Substitutions in an antibody Fv directed at a diguanylate cyclase

The target is a diguanylate cyclase from an unclassified Pseudoalteromonas, and the sequence used here may be a single domain of the protein. Enzymes of this family make the bacterial second messenger cyclic di-GMP.

Target sequence: MLMLDVDHFKSVNDRAGHAIGDKVLIAIASTLNNCVRETDSVCRLGGEEFAVILPNIDKDGAEVTAEKIRTAIERTDIPEYTDIYGQVTTSIGIAKAEENETIDTVLTNADKALYLAKESGRNKSVLFIPQDS

The binding site on the target brings together a stretch from H8 to R15, a helical face bearing E67, R70, T71, E74 and R75, and a segment from K118 to S125 that runs from a helix through a loop into a strand. The binder is an antibody Fv, made of the variable domains of a heavy chain (HC) and a light chain (LC).

Starting design: VH: EVQLQESGPSLVKPSQTLSLTCSVTGDSVSYEDWSWIRKFPGNKLEYMGYISYEGSTNYHPSLKSRISITRDTSKNQYYLQLNSVTTEDTATYYCARQNLDYWGQGTSVTVSS VL: DIVLTQSPATLSVTPGDSVSLSCRASQSISGYLHWYQQKSHESPRLLIKYATTLVSGIPSRFSGSGSGTDFTLSINSVETEDFGMYFCQQDKLMPFTFGGGTKLEIK

Modelled complex:
Amino acid sequence: MLMLDVDHFKSVNDRAGHAIGDKVLIAIASTLNNCVRETDSVCRLGGEEFAVILPNIDKDGAEVTAEKIRTAIERTDIPEYTDIYGQVTTSIGIAKAEENETIDTVLTNADKALYLAKESGRNKSVLFIPQDS
Amino acid sequence: EVQLQESGPSLVKPSQTLSLTCSVTGDSVSYEDWSWIRKFPGNKLEYMGYISYEGSTNYHPSLKSRISITRDTSKNQYYLQLNSVTTEDTATYYCARQNLDYWGQGTSVTVSS
Amino acid sequence: DIVLTQSPATLSVTPGDSVSLSCRASQSISGYLHWYQQKSHESPRLLIKYATTLVSGIPSRFSGSGSGTDFTLSINSVETEDFGMYFCQQDKLMPFTFGGGTKLEIK
């Protein structure tokens, strides 16, 4: 599972207004859908947050997909925004469901990894690594 | 055309607080993340920390006990405060946008008795 | 802390030569490696971001390669304006760190 947050989205709305902010989110959703397979799912969780569900993928493949998505979003031209204010970026948290983990646990782990990506300067992907006991 | 300019004292005595100002033009301090970096004699660069567009901060662990980065959005400035300086804090100090694409000119600070 | 080791410390060349500068990380930083140029009495200038992406306005004679722990900055046909210091920098993990630098100087 990938959990994504659009970097500096409040600044997008403050610079260009909510109408253009909505166009930014639409462009990001389109880019996400172009980066994934037919069997994958892209969900908007609300506001500037997205989730991507990658069935039948290992941790290495999830990291590759996350970096493909991050790079594709940064390269997306958004009319009325990117030529004026610069590129939009995302932070991505990655978690793989282990055996018998609930969807809530996987979501929590992806969210923790997303928080680390933001805290480490944004515009990056982070794989959740369980802490040892 | 984002421009950054450091200002502050060039000489500070040991045990005092170093205070620097970065004045930003061409962008709003409230829309981006902003960093402080320093270059020691001998060309060693150190990333000191940043303040986020939301106002939260992240600091180099070795400086965490004595560094403070703040901002004033009405003046479009952000600030470095480094407490309890020693001669080892002698460096050229740079302000920069967080992705390090725009840098100030740098200001040389000497810590000496 | 992630240590970035740059080699060589000094590289003496004639204008027109092609050169490669090395940066090695003490642990994997994936592609979160950036290259800067600093000339005498100037501020650092970003050349390459994310190991391979040339920054807009930087001459195409500069290129970057590598991933994981081993990274290279290449300059095809060095020009007189290219002499100075070159630094790599990682932002995979705080604290963000710089390499010790490579001085590119005229032979």

Numbering is sequential along each chain, and binder residues carry the prefix HC or LC. All structures and outcomes here are computed, so each verdict reflects a predicted interface and not a laboratory measurement. Each candidate is made from and compared with the template, the best design up to that point, which at first is the starting design.

The first candidate changes Y to F at LC position 32, in CDR-L1. The tyrosine packs against target K124 and hydrogen bonds to target E67 and the backbone of S125. Predicted binding is greatly reduced, and the template is kept. The model cannot place this candidate on the target with confidence. Since phenylalanine differs only in lacking the hydroxyl, the hydrogen bonds of that group are probably important to the interface.

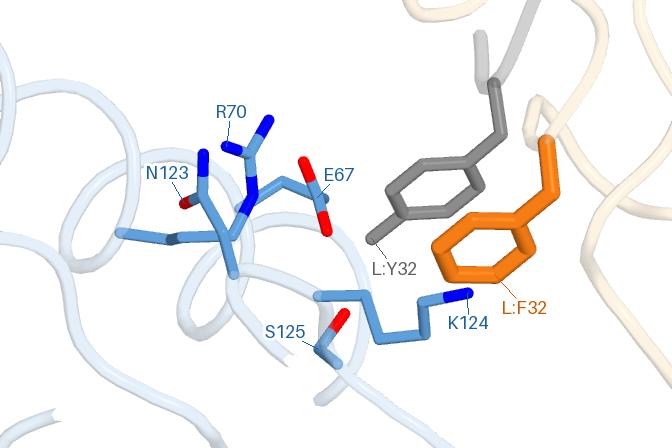
Y to F at LC position 32 beside target E67, R70, K124 and S125, with the old side chain in gray, the new one in orange and target residues in blue. Throughout, dashed lines are the polar contacts of just the one model drawn; the text goes by what most predictions agree on, which may be fewer bonds.

Next comes D to G at HC position 27, in CDR-H1, where the aspartate forms a salt bridge with target R15. The result is a large predicted loss, with no reliable binding geometry, and the aspartate stays. Glycine removes the charge and also makes the backbone more flexible. Either effect could be responsible, and this substitution does not separate them.

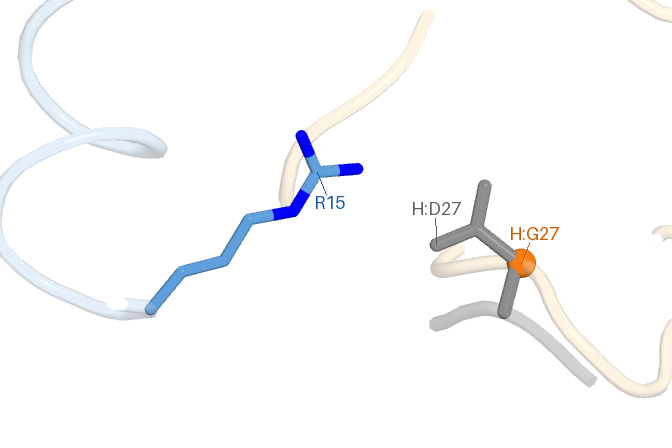
D to G at HC position 27 near target R15, with the candidate superimposed on the template's pose.

In CDR-H2, HC Y53 lies against target H8 and R122. Changing Y to H at position 53 gives a much poorer predicted binder, which is set aside. Its placement on the target is uncertain, so no new contacts can be read. Histidine is smaller than tyrosine and has no negative charge to offer in compensation, which may make it a poor partner for the target's arginine.

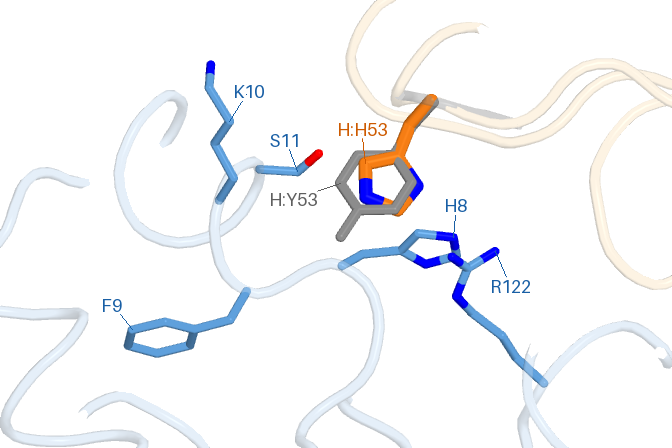
Y to H at HC position 53 near target H8 and R122, with the candidate overlaid on the template's pose.

The following candidate changes Y to F at HC position 31, in CDR-H1. This tyrosine packs against target S11, D14 and R15, and its backbone hydrogen bonds to S11. Predicted binding is essentially unchanged, so the template retains tyrosine. Phenylalanine reproduces the same contacts, suggesting that the ring does the work here and the hydroxyl is dispensable. The same chemical change can thus have very different effects in different surroundings.

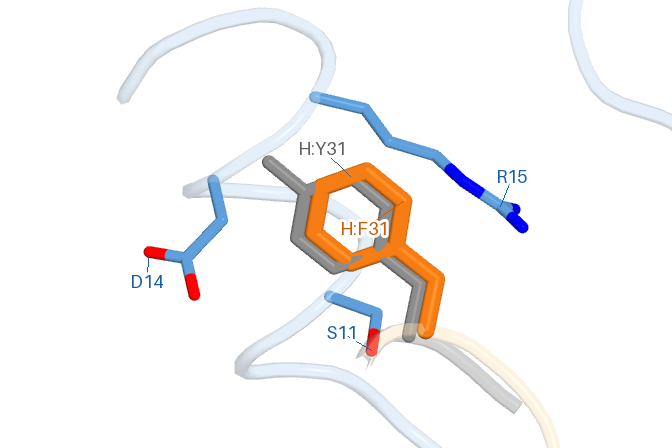
Y to F at HC position 31, shown with target S11, D14 and R15.

Returning to the light chain, Y to Q at LC position 32 replaces the tyrosine that touches target E67, K124 and S125. The substitution is predicted to be strongly deleterious and is not kept. No well-defined complex emerges. Glutamine can donate and accept hydrogen bonds, but it is shorter and more flexible than tyrosine, and it probably cannot present its polar group in the same place while also covering K124.

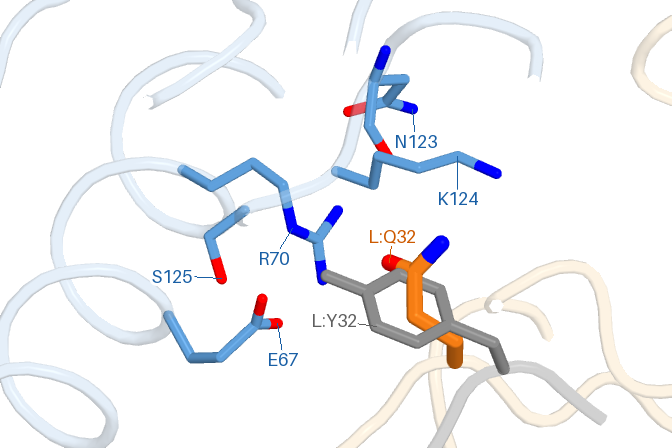
Y to Q at LC position 32, shown with target E67, R70, K124 and S125.

Another candidate changes Y to N at HC position 31, exchanging the ring that rests on target S11, D14 and R15 for a small amide. It is a far poorer predicted binder, and the template stands. The model finds no dependable pose. Asparagine could in principle keep the backbone hydrogen bond, so the loss of a broad packing surface is the likelier cause.

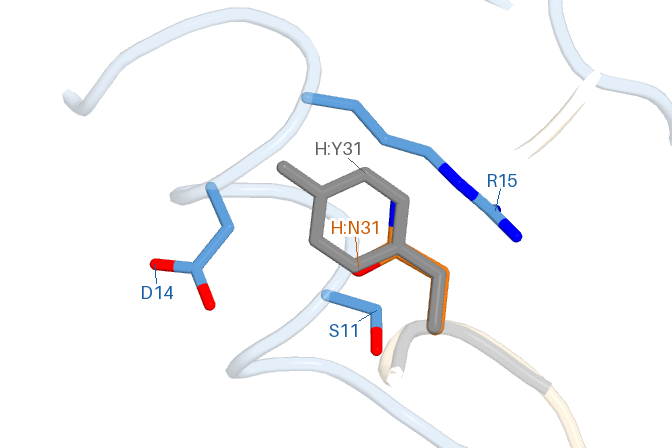
Y to N at HC position 31, shown with target S11, D14 and R15.

With Y to I at LC position 32, a branched hydrocarbon takes the place of the tyrosine that packs on target K124 and bonds to E67 and S125. Predicted binding falls sharply, and the substitution is discarded. Again the complex is too uncertain to inspect. Isoleucine has neither a flat ring nor a polar tip, and hydrophobic bulk alone appears insufficient here.

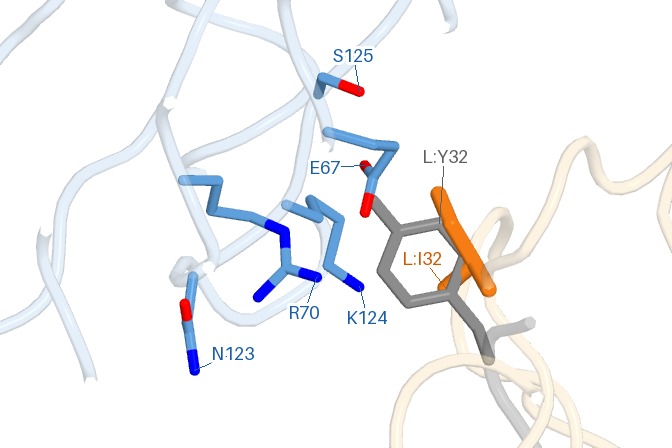
Y to I at LC position 32, shown with target E67, R70, K124 and S125.

The next substitution is E to D at HC position 32, in CDR-H1, where the glutamate forms a salt bridge with target R15. Predicted binding is improved, and this candidate becomes the template. The aspartate only grazes target H8 and R15, and the salt bridge is gone, so the contacts do not explain the gain. A shorter side chain might fit the loop more easily while keeping negative charge nearby, but that is conjecture.

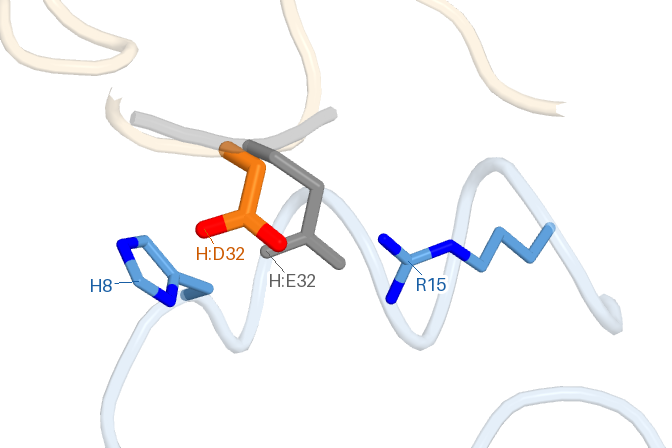
E to D at HC position 32, shown with target H8 and R15.

In CDR-L3, LC F96 packs against target S120. Changing F to W at position 96 is predicted to be beneficial, and the tryptophan joins HC D32 in the template. It packs against both S120 and G121 of the target and hydrogen bonds to the backbone of S120, while LC M94 also comes into contact with S120. The indole ring offers more surface than a phenyl ring and adds an NH donor. Both features plausibly suit a stretch where small side chains leave the target's backbone accessible.

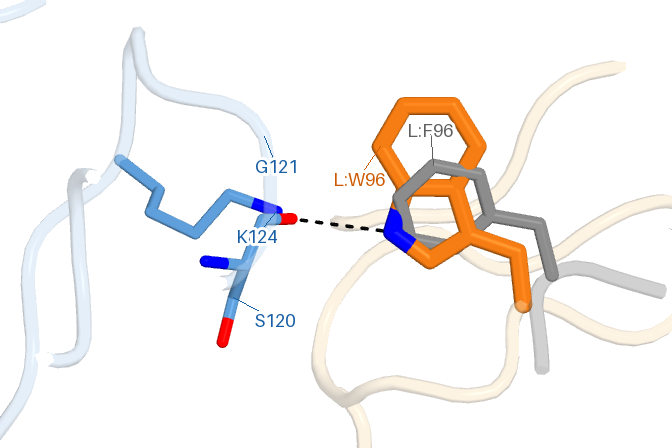
F to W at LC position 96, shown with target S120, G121 and K124.

The next candidate changes Y to E at LC position 50, in CDR-L2. The tyrosine packs against target R70 and hydrogen bonds to target N123. The outcome is a predicted gain, and the glutamate is carried forward with HC D32 and LC W96. It forms a salt bridge with R70, and LC Y32 now packs against that arginine as well. These interactions apparently outweigh both the lost bond to N123 and the approach of the new carboxylate to the like charge of target E74.

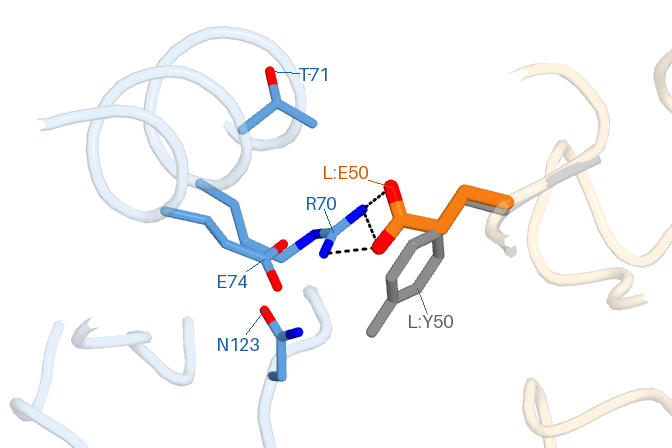
Y to E at LC position 50, shown with target R70, T71, E74 and N123.

On this template, Y to D at HC position 53 replaces the ring lying against target H8 and R122 with a carboxylate. The substitution is predicted to be neutral and is not adopted. The aspartate forms a salt bridge with R122, and it both touches and hydrogen bonds to H8. Nearby, HC D32 gains a hydrogen bond to H8, but HC D33 loses its own, and HC N58 loses its bond to the backbone of target E119. The gains and losses seem to cancel, so a new salt bridge need not mean a better design.

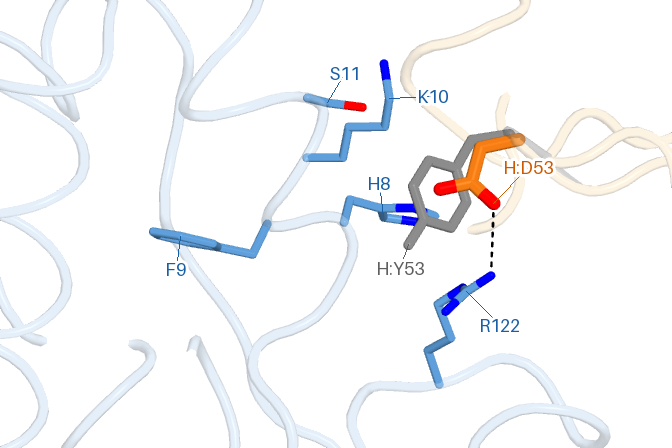
Y to D at HC position 53, shown with target H8, K10, S11 and R122.

Changing Y to R at HC position 31 puts a long, basic side chain where the ring packs against target S11, D14 and R15. A large predicted loss follows, and the tyrosine remains. Arginine keeps the backbone hydrogen bond to S11 but packs only against R15, bringing positive charges close together. Repulsion probably compounds the loss of aromatic packing, which would also account for the result with asparagine.

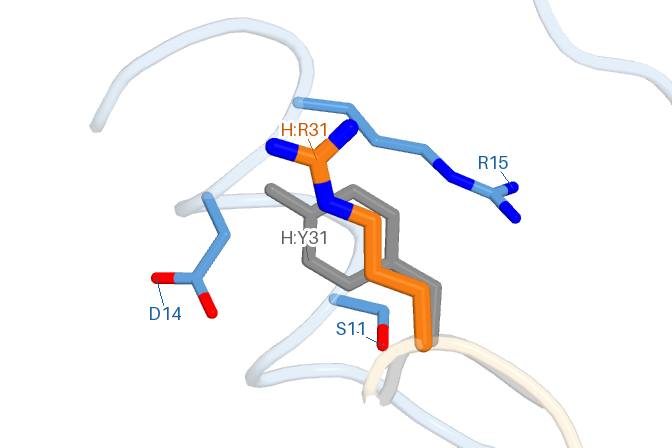
Y to R at HC position 31, shown with target S11, D14 and R15.

The next candidate changes Y to N at LC position 32. In the current template, this tyrosine packs against target E67, R70 and K124 and hydrogen bonds to E67 and the backbone of S125. Predicted binding is reduced, so the template is retained. Asparagine makes only slight contact with K124, and HC N58 loses its bond to the backbone of target E119. The amide seems too short to span the site. The drop is smaller than for the earlier replacements here, but the template differs, so asparagine cannot be ranked directly against them.

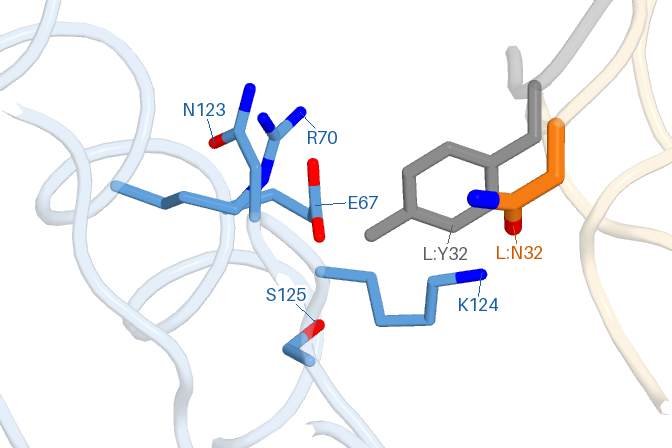
Y to N at LC position 32, shown with target E67, R70, K124 and S125.

With Y to K at HC position 53, an amine on a flexible chain replaces the ring that contacts target H8 and R122. This is a much poorer predicted binder and is not taken further. No trustworthy pose is obtained. Lysine gives up the ring and would bring positive charge toward R122 and nearby target K10. Taken with the histidine and aspartate results, this suggests that losing the tyrosine is tolerated only when something, such as a complementary charge, makes up for it.

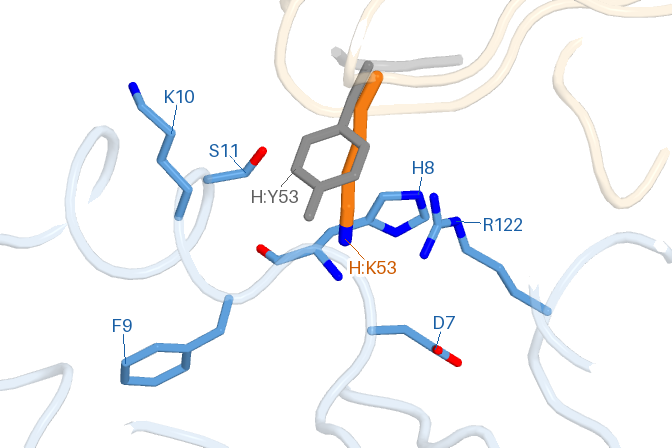
Y to K at HC position 53 near target H8, K10 and R122, with the candidate superimposed on the template's pose.

A further candidate changes M to T at LC position 94, in CDR-L3, where the methionine packs against target S120. The substitution is predicted to be deleterious, and methionine is kept. Threonine still touches S120, so the contacts offer no clear explanation. Its short, branched side chain may simply fit the surface less closely.

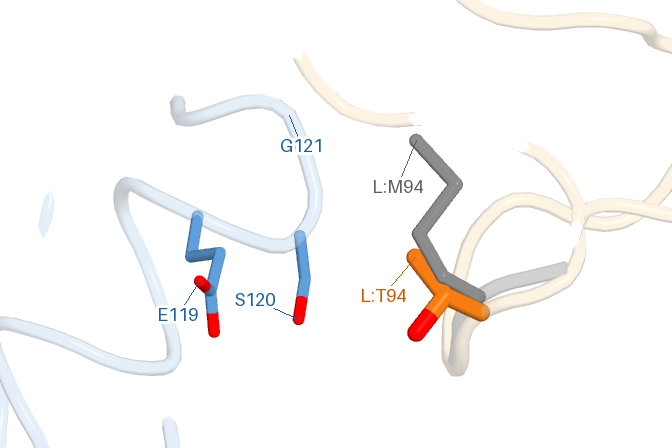
M to T at LC position 94, shown with target E119, S120 and G121.

The best design overall therefore carries E to D at HC position 32, F to W at LC position 96 and Y to E at LC position 50. It is a far better predicted binder than the starting design, and its interface is modelled with confidence.

Final design: VH: EVQLQESGPSLVKPSQTLSLTCSVTGDSVSYDDWSWIRKFPGNKLEYMGYISYEGSTNYHPSLKSRISITRDTSKNQYYLQLNSVTTEDTATYYCARQNLDYWGQGTSVTVSS VL: DIVLTQSPATLSVTPGDSVSLSCRASQSISGYLHWYQQKSHESPRLLIKEATTLVSGIPSRFSGSGSGTDFTLSINSVETEDFGMYFCQQDKLMPWTFGGGTKLEIK

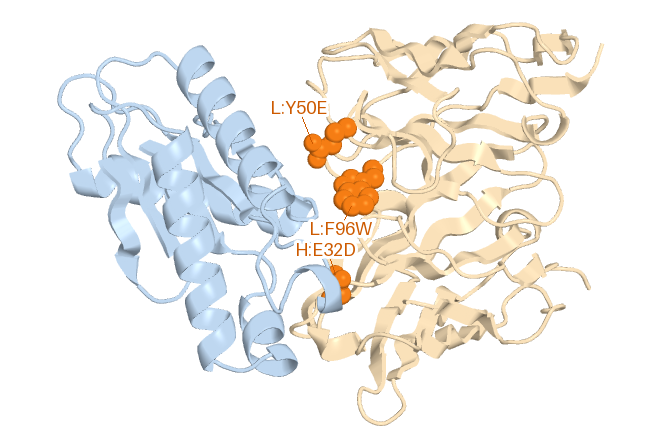
The whole final complex, with the target in pale blue, the binder in pale orange and the side chains that differ from the starting design as orange spheres.

For this target, the predictions favor aromatic packing combined with acidic side chains near its arginines. LC position 32 calls for tyrosine, whose ring and hydroxyl together engage target E67, R70, K124 and S125. HC position 31 needs an aromatic ring, tyrosine or phenylalanine, against target S11, D14 and R15. Around target S120 and G121, tryptophan is preferred at LC position 96 and methionine at LC position 94. Target R15 is served by aspartate at HC position 27, R70 by glutamate at LC position 50, and R122 by tyrosine or aspartate at HC position 53. Aspartate is also favored over glutamate at HC position 32, despite making little contact.

The final model also includes salt bridges from HC D33 to target R122 and from LC K49 to target E74. HC Y50 and HC N58 hydrogen bond to the backbone of target E119, and the backbone of LC D91 bonds to target K124, although none of these positions is tested by substitution. The predictions argue against positive charge facing target R15 or R122, histidine at HC position 53, glycine at HC position 27, a small polar residue at HC position 31, and any of the tested replacements for LC Y32.